# Side-chain changes in a minibinder against an Actinomycetota cupin

The site on this cupin from Actinomycetota posed a mixed chemical problem. It spanned strands, loops and a helix, with nonpolar side chains lying among polar and charged groups. A binder had to cover the greasy surface while compensating any polar groups that it cut off from water.

Target sequence, possibly a single domain of the protein: MTITSAEGTEAIHKAADDLPWAEMGGGNKLRLLQVNEREGLWIIENIFMAGFAVQQHRHTGPVWGYTVSGAWKYKEYDYVNRAGSFLYEPAGSIHTLTCIEDNTQVWFHMYGCNLNLDDSGNITSVSDGAGTLQAYLAMCEAQGLGVPNVIIN

Starting sequence of the 93-residue minibinder: MANDEFRELFQRMVSSGKLKFMGFLVAPSMVDAIEDYLDNGPDSDDESIAPLTAADLEVLIIWVEVSLDRFGDNPVKQELLAGLKDLKAEVER

The predicted pose of the binder on its target:
Amino acid sequence: MTITSAEGTEAIHKAADDLPWAEMGGGNKLRLLQVNEREGLWIIENIFMAGFAVQQHRHTGPVWGYTVSGAWKYKEYDYVNRAGSFLYEPAGSIHTLTCIEDNTQVWFHMYGCNLNLDDSGNITSVSDGAGTLQAYLAMCEAQGLGVPNVIIN
Amino acid sequence: MANDEFRELFQRMVSSGKLKFMGFLVAPSMVDAIEDYLDNGPDSDDESIAPLTAADLEVLIIWVEVSLDRFGDNPVKQELLAGLKDLKAEVER
Repeated sequence: MTITSAEGTEAIHKAADDLPWAEMGGGNKLRLLQVNEREGLWIIENIFMAGFAVQQHRHTGPVWGYTVSGAWKYKEYDYVNRAGSFLYEPAGSIHTLTCIEDNTQVWFHMYGCNLNLDDSGNITSVSDGAGTLQAYLAMCEAQGLGVPNVIIN
Repeated sequence: MANDEFRELFQRMVSSGKLKFMGFLVAPSMVDAIEDYLDNGPDSDDESIAPLTAADLEVLIIWVEVSLDRFGDNPVKQELLAGLKDLKAEVER
């Protein structure tokens, strides 16, 4: 049971099963790979089930998305993200994620935070690395998964 | 908390997008399960809706708790949290 502190210059490796998948409900899952609060960095992976949606939000920093498997898209665009797809979301981008295939796995590399918006465009909440880490640790404890070995800098 | 008060609060939070404070982590199937439980109790016979579980409620509770810790006291979220905890205790019986 450890949190991995990234203070040195050596590469840090995580095997495929070194970080548990916390259940988010409906078969959807989350794991958190790395947080650096000073830089506003957070790297997560999700497993989404078909029909899952992430409602509208604005990113304050850039986001890179890499699709490991399955299929998902932004409601606003024609393209579909599938295995091998690379997605770049500029700072300030606003979009709505929807998942097309069961067990879609996506890697998100993010800076800053997500400003979650109501239908009038008002900010109703903020999602960031620190809050996600807090929730991930609590979910892992509640689900009997132990203390996840997240890279913290 | 009475079921009618909690139902109105929960439905208001869903319809207003206030559960978005959790980054869209509430699956539609969980919302359906909660609403079915509130309407029909533990013995609902609607086969299209998965039964509500204590594990599902714990996920919601965690995200509401994280939101309260990070963004400060909010009477509406405190009321939602208390209702979710009561519902979880009821489901565990």

All structures and effects on binding were computed, so they are plausible estimates rather than measurements. Each step mutated the parent sequence, meaning the best design up to that point, and was compared with it.

## Step 1. Positions 69 and 70

Mutating aspartate 69 to glutamine and arginine 70 to phenylalanine was expected to reduce affinity greatly. In the binder's third helix, Asp69 had hydrogen-bonded to target Gln134, while Arg70 had formed a salt bridge with target Asp128 and rested on Ala130 and Gly131. Gln69 found no steady partner, and Phe70 simply leaned on target Gln134. Losing the polar pairings was the likely cost, although the two mutations were not separated. Neither was kept.

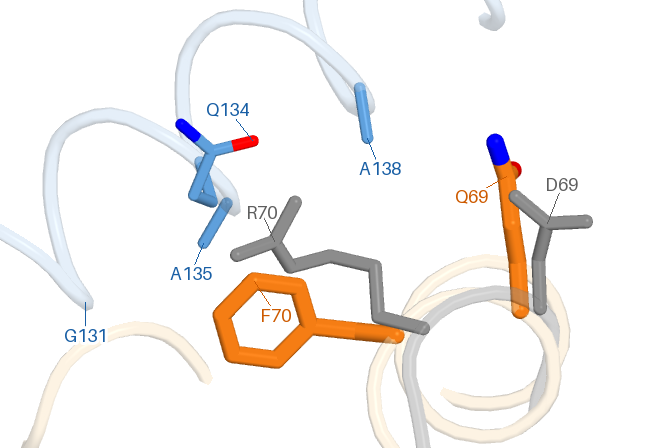
Aspartate 69 to glutamine and arginine 70 to phenylalanine near target Gly131 and Gln134, with the old binder laid onto the new pose, old side chains gray, new ones orange and target residues blue. Only one of the repeated predictions is pictured each time, with dashes for its possible hydrogen bonds; the description keeps to bonds found in a majority of the models.

## Step 2. Positions 24 and 25

With phenylalanine 24 changed to leucine and leucine 25 to histidine, the design was predicted to bind far worse. In this binder loop, Phe24 had lain against target Val54, while Leu25 had no stable contact. The variant could not be placed reliably on the target, so no new contacts were available to explain the loss, and it was discarded.

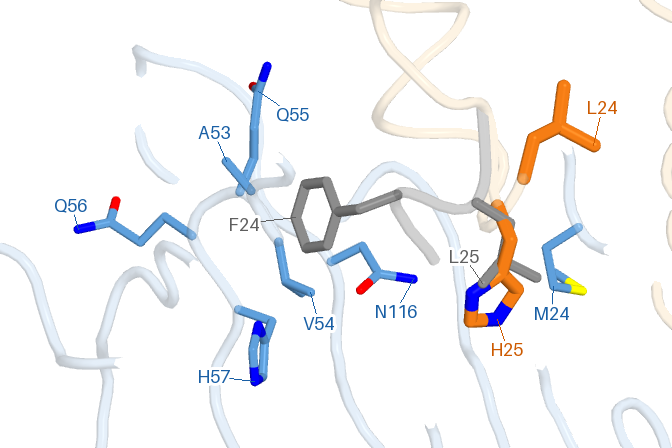
Phenylalanine 24 to leucine and leucine 25 to histidine, laid onto the earlier design's pose beside target Ala53, Val54 and Gln55.

## Step 3. Positions 18 and 24

The loop mutations lysine 18 to threonine and phenylalanine 24 to tryptophan were together expected to reduce affinity. Position 18 made no steady target contact in either form. Trp24 exchanged target Val54 for Met24 and Phe52, and binder Leu25 reached target Ala53. The larger ring may have fitted awkwardly despite the new contacts, but an effect of Thr18 could not be excluded. Both were dropped.

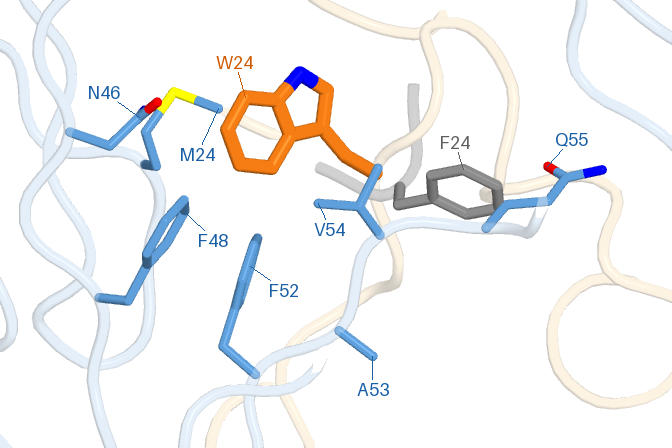
Phenylalanine 24 to tryptophan among target Met24, Phe52 and Val54.

## Step 4. Position 69

Changing aspartate 69 to valine gave a design predicted to bind much worse, and it was set aside. Valine's nonpolar side chain could not reproduce the hydrogen bond to target Gln134, and its branched shape is also poorly suited to helices. Either might have mattered, but no dependable model of the complex emerged to distinguish them.

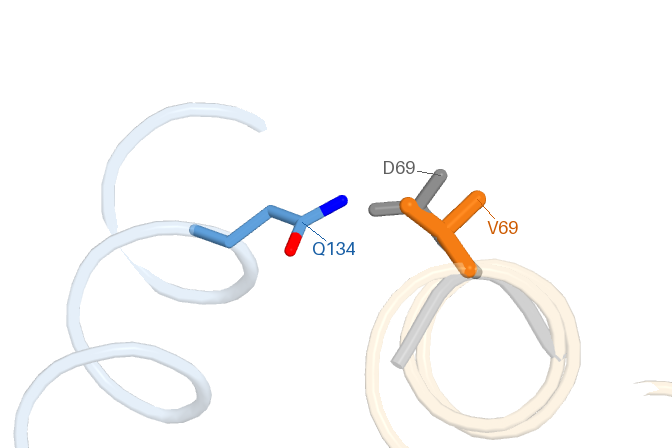
Aspartate 69 to valine, laid onto the earlier design's pose beside target Gln134.

## Step 5. Position 62

Isoleucine 62 to proline was expected to reduce affinity sharply and was rejected. Ile62, in the third helix, had covered Ala135, Ala138 and Met139 on the target helix, whereas the variant's position on the target was uncertain. Proline lacks the backbone amide hydrogen that a helix uses, so it probably distorted the binder as well as removing a nonpolar contact surface.

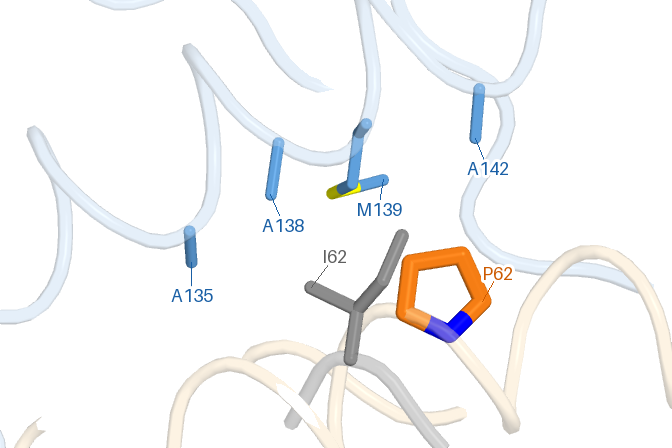
Isoleucine 62 to proline opposite target Ala135, Ala138 and Met139.

## Step 6. Position 71

Mutation of phenylalanine 71 to aspartate was expected to enhance affinity. This third-helix residue shifted its contact from target Val126 to Ser125. Elsewhere, binder Leu25 gained contact with target Ala53, and binder Lys20 lost its hydrogen bond to target Gln55. A small polar group may have suited the serine's surroundings and let the loop settle, although the contacts gave no clear cause. Asp71 entered the parent sequence.

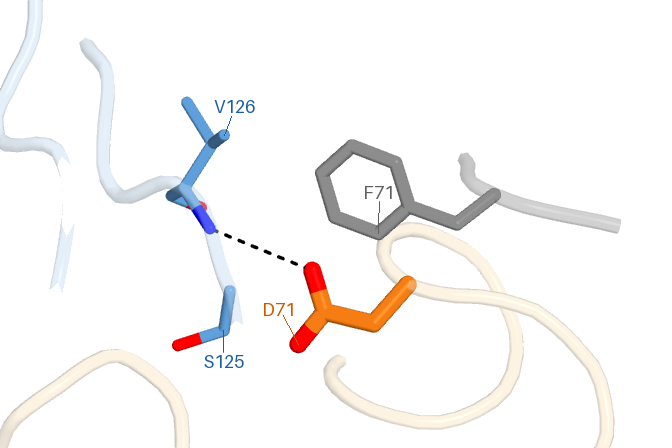
Phenylalanine 71 to aspartate beside target Ser125 and Val126.

## Step 7. Position 25

Leucine 25 to phenylalanine left predicted affinity about the same and was not adopted. In the new parent sequence, Leu25 formed a backbone-to-backbone hydrogen bond with target Ala53 and touched Ala53 and Gln55. Phe25 preserved these interactions and added target Val54. The backbone pairing therefore seemed more important here than extra side-chain surface.

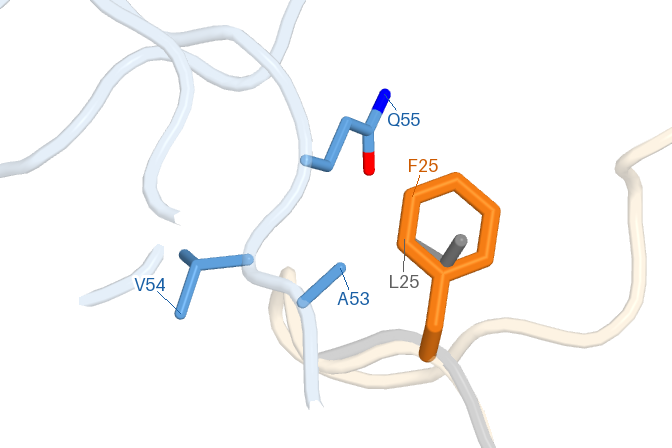
Leucine 25 to phenylalanine along target Ala53, Val54 and Gln55.

## Step 8. Positions 23 and 24

A variant combining glycine 23 to phenylalanine with phenylalanine 24 to isoleucine was predicted to bind worse. Gly23 had paired with the backbone of target Gln55, but Phe23 only grazed target Ser127 and Thr132. Phe24 had contacted target Met24, Phe52 and Val54, of which Ile24 retained only Met24. Binder Leu25 also lost its bond to target Ala53, and binder Asp71 left target Ser125. The loop appeared to have slipped out of alignment, and neither mutation was retained.

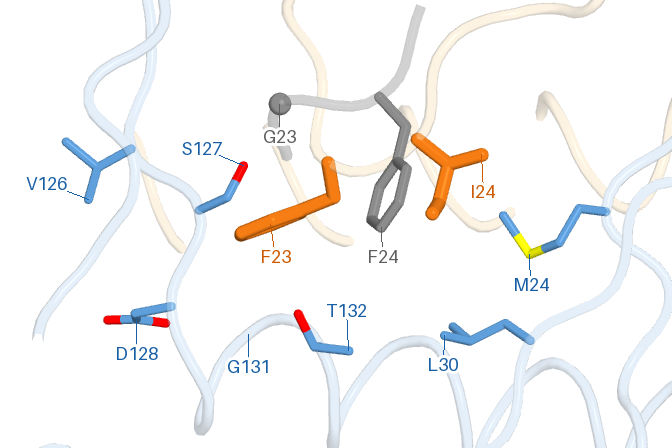
Glycine 23 to phenylalanine and phenylalanine 24 to isoleucine near target Met24, Ser127 and Thr132, with the old binder laid onto the new pose.

## Step 9. Position 66

Valine 66 to threonine was expected to reduce affinity. In the third helix, Val66 had sat against target Gln134 and Ala135, while Thr66 reached only Gln134. Binder Trp63 lost target Ala135 and Met139, and binder Asp71 lost target Ser125. Because threonine resembles valine in shape, the hydroxyl was a plausible culprit, bringing polarity between two closely apposed helices. Valine stayed.

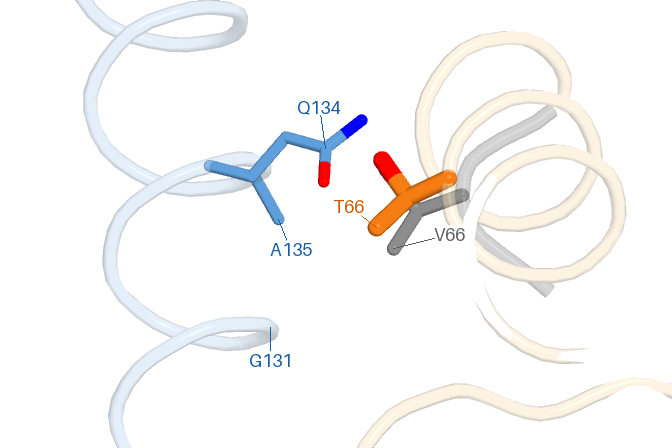
Valine 66 to threonine facing target Gly131, Gln134 and Ala135.

## Step 10. Position 30

The design carrying methionine 30 to phenylalanine was predicted to bind worse and was dropped. Met30, in the second helix, had rested on target Gly25. Phe30 made no lasting contact, and the backbone bond between binder Leu25 and target Ala53 disappeared. A flexible chain probably followed the surface at this glycine more easily than a rigid ring.

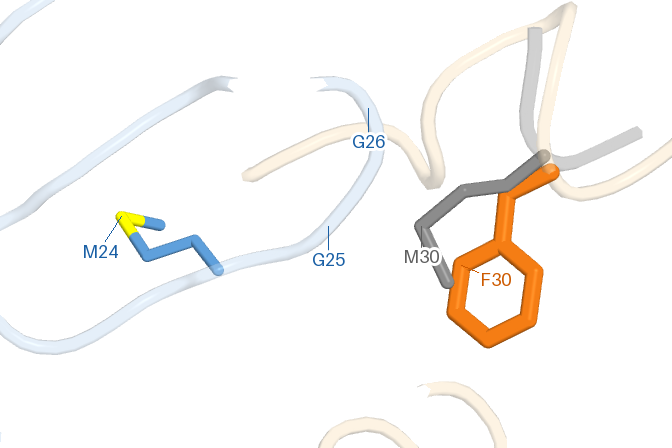
Methionine 30 to phenylalanine near target Met24, Gly25 and Gly26.

## Step 11. Position 24

On its own, phenylalanine 24 to isoleucine was expected to reduce affinity. Ile24 held none of the ring's contacts with target Met24, Phe52 and Val54. Binder Met22 and Gly23 also lost their backbone hydrogen bonds to target Ser127 and Gln55, respectively, and new contacts from binder Phe21, Ile62 and Val66 did not compensate. The aromatic ring apparently helped hold the surrounding loop in place, and it was retained.

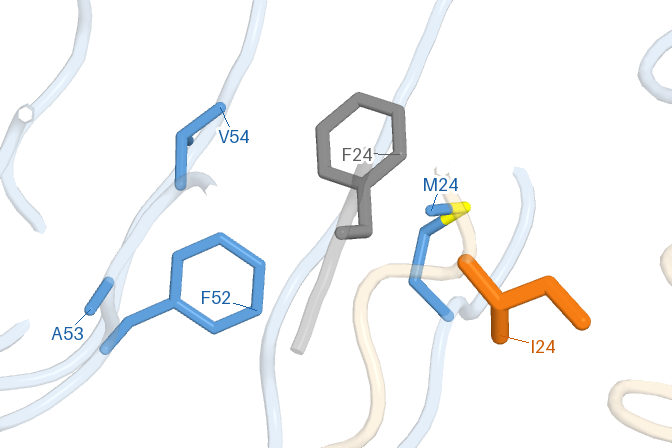
Phenylalanine 24 to isoleucine beside target Met24, Phe52 and Val54.

## Step 12. Position 70

After mutation of arginine 70 to lysine, the design was predicted to bind worse. Lys70 preserved the salt bridge to target Asp128 and the contact with Gly131, but no longer reached Ala130. Positive charge alone thus seemed insufficient, perhaps because arginine's broad, flat end offered more surface and better hydrogen-bond geometry. Arginine remained.

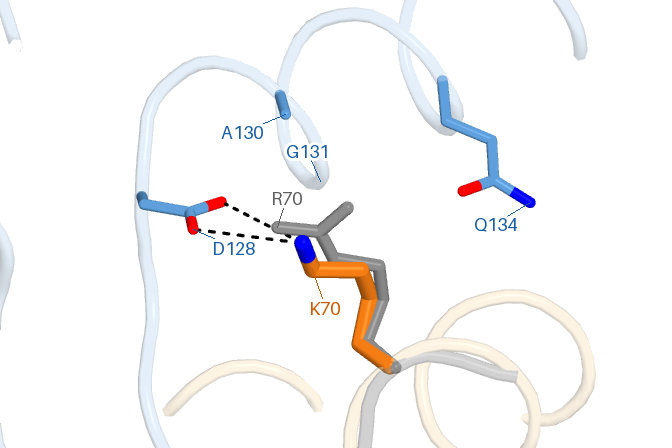
Arginine 70 to lysine near target Asp128, Ala130 and Gly131.

## Step 13. Position 20

Lysine 20 to leucine made no appreciable difference to predicted affinity and was not carried forward. Both residues lay against target Gln55. Binder Ala27 gained target Phe52, while binder Trp63 and Asp71 lost target Met24 and Ser125, respectively. The positive charge at this loop position appeared dispensable, and a nonpolar replacement offered no evident advantage.

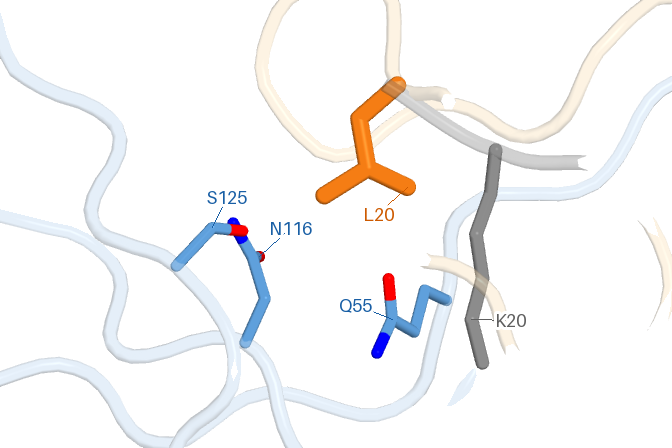
Lysine 20 to leucine near target Gln55, Asn116 and Ser125.

## Step 14. Positions 58 and 70

Together, glutamate 58 to arginine and arginine 70 to tyrosine, both in the third helix, were expected to reduce affinity. Arg58 only brushed target Ala142, against which Glu58 had rested. Tyr70 still touched target Gly131, but lost Ala130 and replaced the salt bridge to Asp128 with a hydrogen bond. The binder loop gained contacts, while binder Val66 and Asp71 lost some. Removal of the charge pair was a plausible cause, though not an isolated one, and both mutations were discarded.

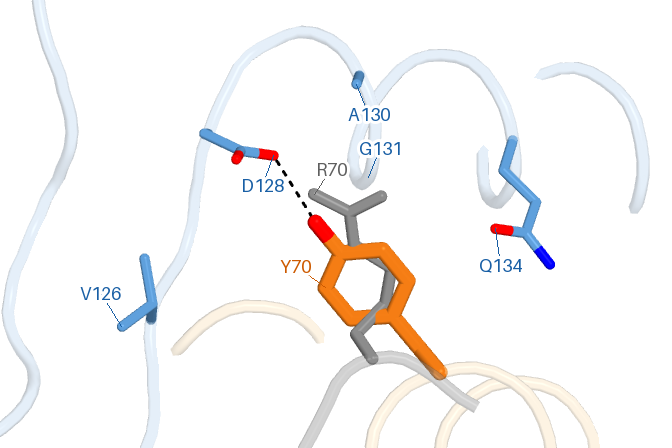
Arginine 70 to tyrosine near target Asp128, Ala130 and Gly131.

## Step 15. Position 22

Methionine 22 to tryptophan produced a design predicted to bind worse. Trp22 kept this loop residue's backbone hydrogen bond to target Ser127 and its contact with Gly131, and also spread over target Val126, Ser127 and Asp128. The wider contact did not explain the decline, although the indole may have crowded the site or shielded Asp128 from water. Methionine was kept.

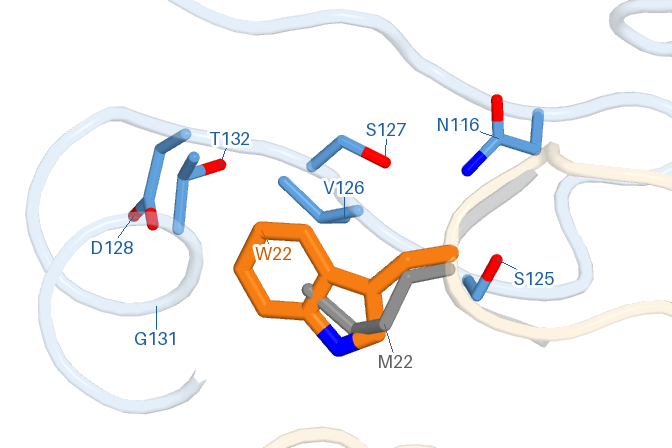
Methionine 22 to tryptophan against target Val126, Ser127, Asp128 and Gly131.

## Step 16. Position 20

With lysine 20 changed to glutamine, the design was predicted to bind better. Gln20 traded contact with target Gln55 for a hydrogen bond to Ser125. Binder Phe21, Met22 and Phe24 gained contacts with target Ala135, Ser127 and Asn46, respectively, although binder Trp63 and Arg70 lost some along the target helix. Since leucine had removed the charge without benefit, the amide's hydrogen bonding probably helped seat the loop. Gln20 joined the parent sequence.

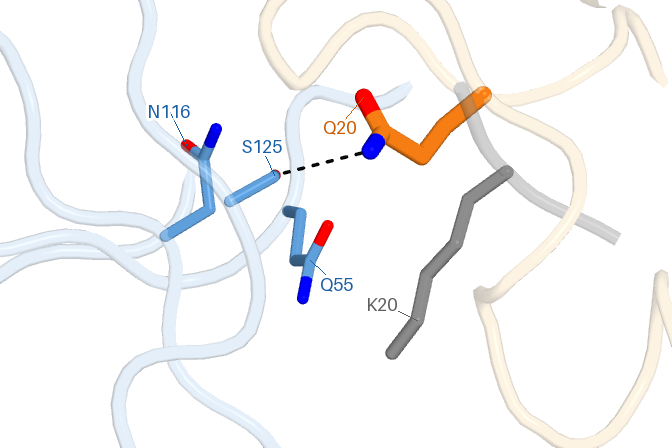
Lysine 20 to glutamine near target Gln55, Asn116 and Ser125.

## Step 17. Position 24

Phenylalanine 24 to tyrosine was expected to leave affinity essentially unchanged. Tyr24 stayed against target Met24, Phe52 and Val54, lost Phe48, and hydrogen-bonded to Asn46, which Phe24 had merely touched. The new bond may only have repaid the cost of taking the hydroxyl out of water. The parent sequence was left as it stood.

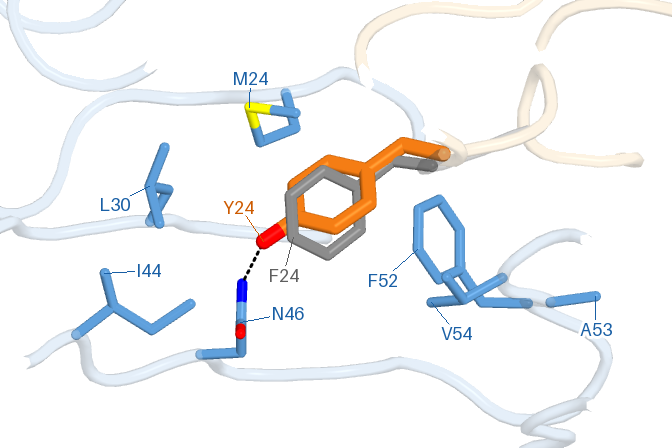
Phenylalanine 24 to tyrosine among target Met24, Asn46, Phe52 and Val54.

## Step 18. Positions 21 and 24

Pairing phenylalanine 21 to isoleucine with phenylalanine 24 to tyrosine was expected to enhance affinity. Ile21 touched target Ala135, as Phe21 had. Tyr24 hydrogen-bonded to target Asn46 while preserving all of the former ring's contacts, including Phe48. Binder Arg70 gained target Gln134, and binder Val66 lost target Ala135. Tyrosine alone had been neutral, so the smaller Ile21 may have helped directly or allowed Tyr24 to settle more fully. Both mutations were kept.

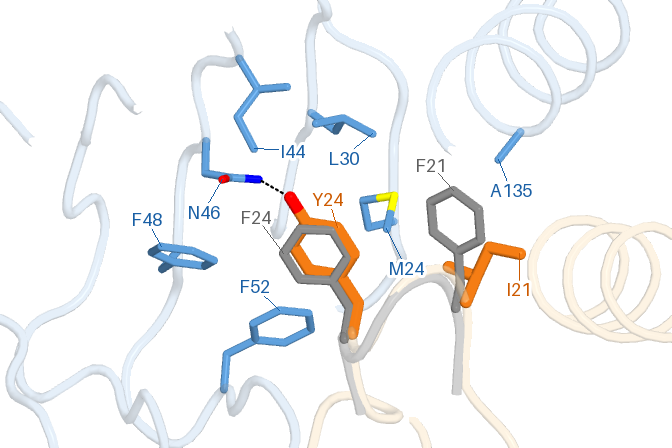
Phenylalanine 21 to isoleucine and phenylalanine 24 to tyrosine with target Asn46, Phe48, Phe52 and Ala135.

## The final design

The best design came from step 18 and was predicted to bind far better than the starting sequence, with a confidently modelled interface. It carried lysine 20 to glutamine, phenylalanine 21 to isoleucine, phenylalanine 24 to tyrosine and phenylalanine 71 to aspartate.

Final sequence: MANDEFRELFQRMVSSGKLQIMGYLVAPSMVDAIEDYLDNGPDSDDESIAPLTAADLEVLIIWVEVSLDRDGDNPVKQELLAGLKDLKAEVER

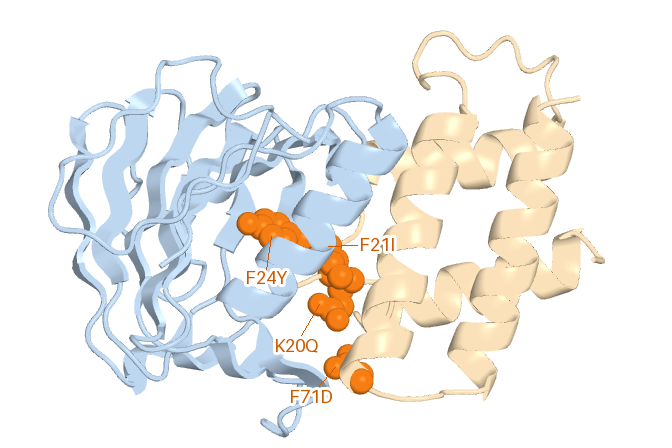
The whole final complex, with the target pale blue, the binder pale orange and side chains that differ from the start as orange spheres.

## What the target asked of a binder

The predictions favored a binder loop whose backbone at Met22, Gly23 and Leu25 hydrogen-bonded to target Ser127, Gln55 and Ala53. Binder position 24 was best filled by phenylalanine or tyrosine, lying against target Met24, Phe48, Phe52 and Val54. Tyrosine also bonded to target Asn46, but came out ahead only alongside binder Ile21. Glutamine at binder position 20 and aspartate at 71 were favored too, although neither held a steady contact in the final model.

In the binder's helices, the preferred pattern was flexible Met30 on target Gly25, nonpolar Ile62 and Val66 against the target helix, Asp69 bonded to target Gln134, and Arg70 paired with target Asp128. Binder Val59 and Trp63 covered target Met24 but were never varied.

The predictions disfavored bulky rings at binder positions 22 and 30, isoleucine at 24, proline at 62, threonine at 66, valine at 69, and even lysine in place of Arg70. Leucine or tryptophan at 24 and phenylalanine at 23 also fared poorly, though only tested alongside other mutations. Overall, expected affinity benefited more from matched shape and polar partners than from added bulk.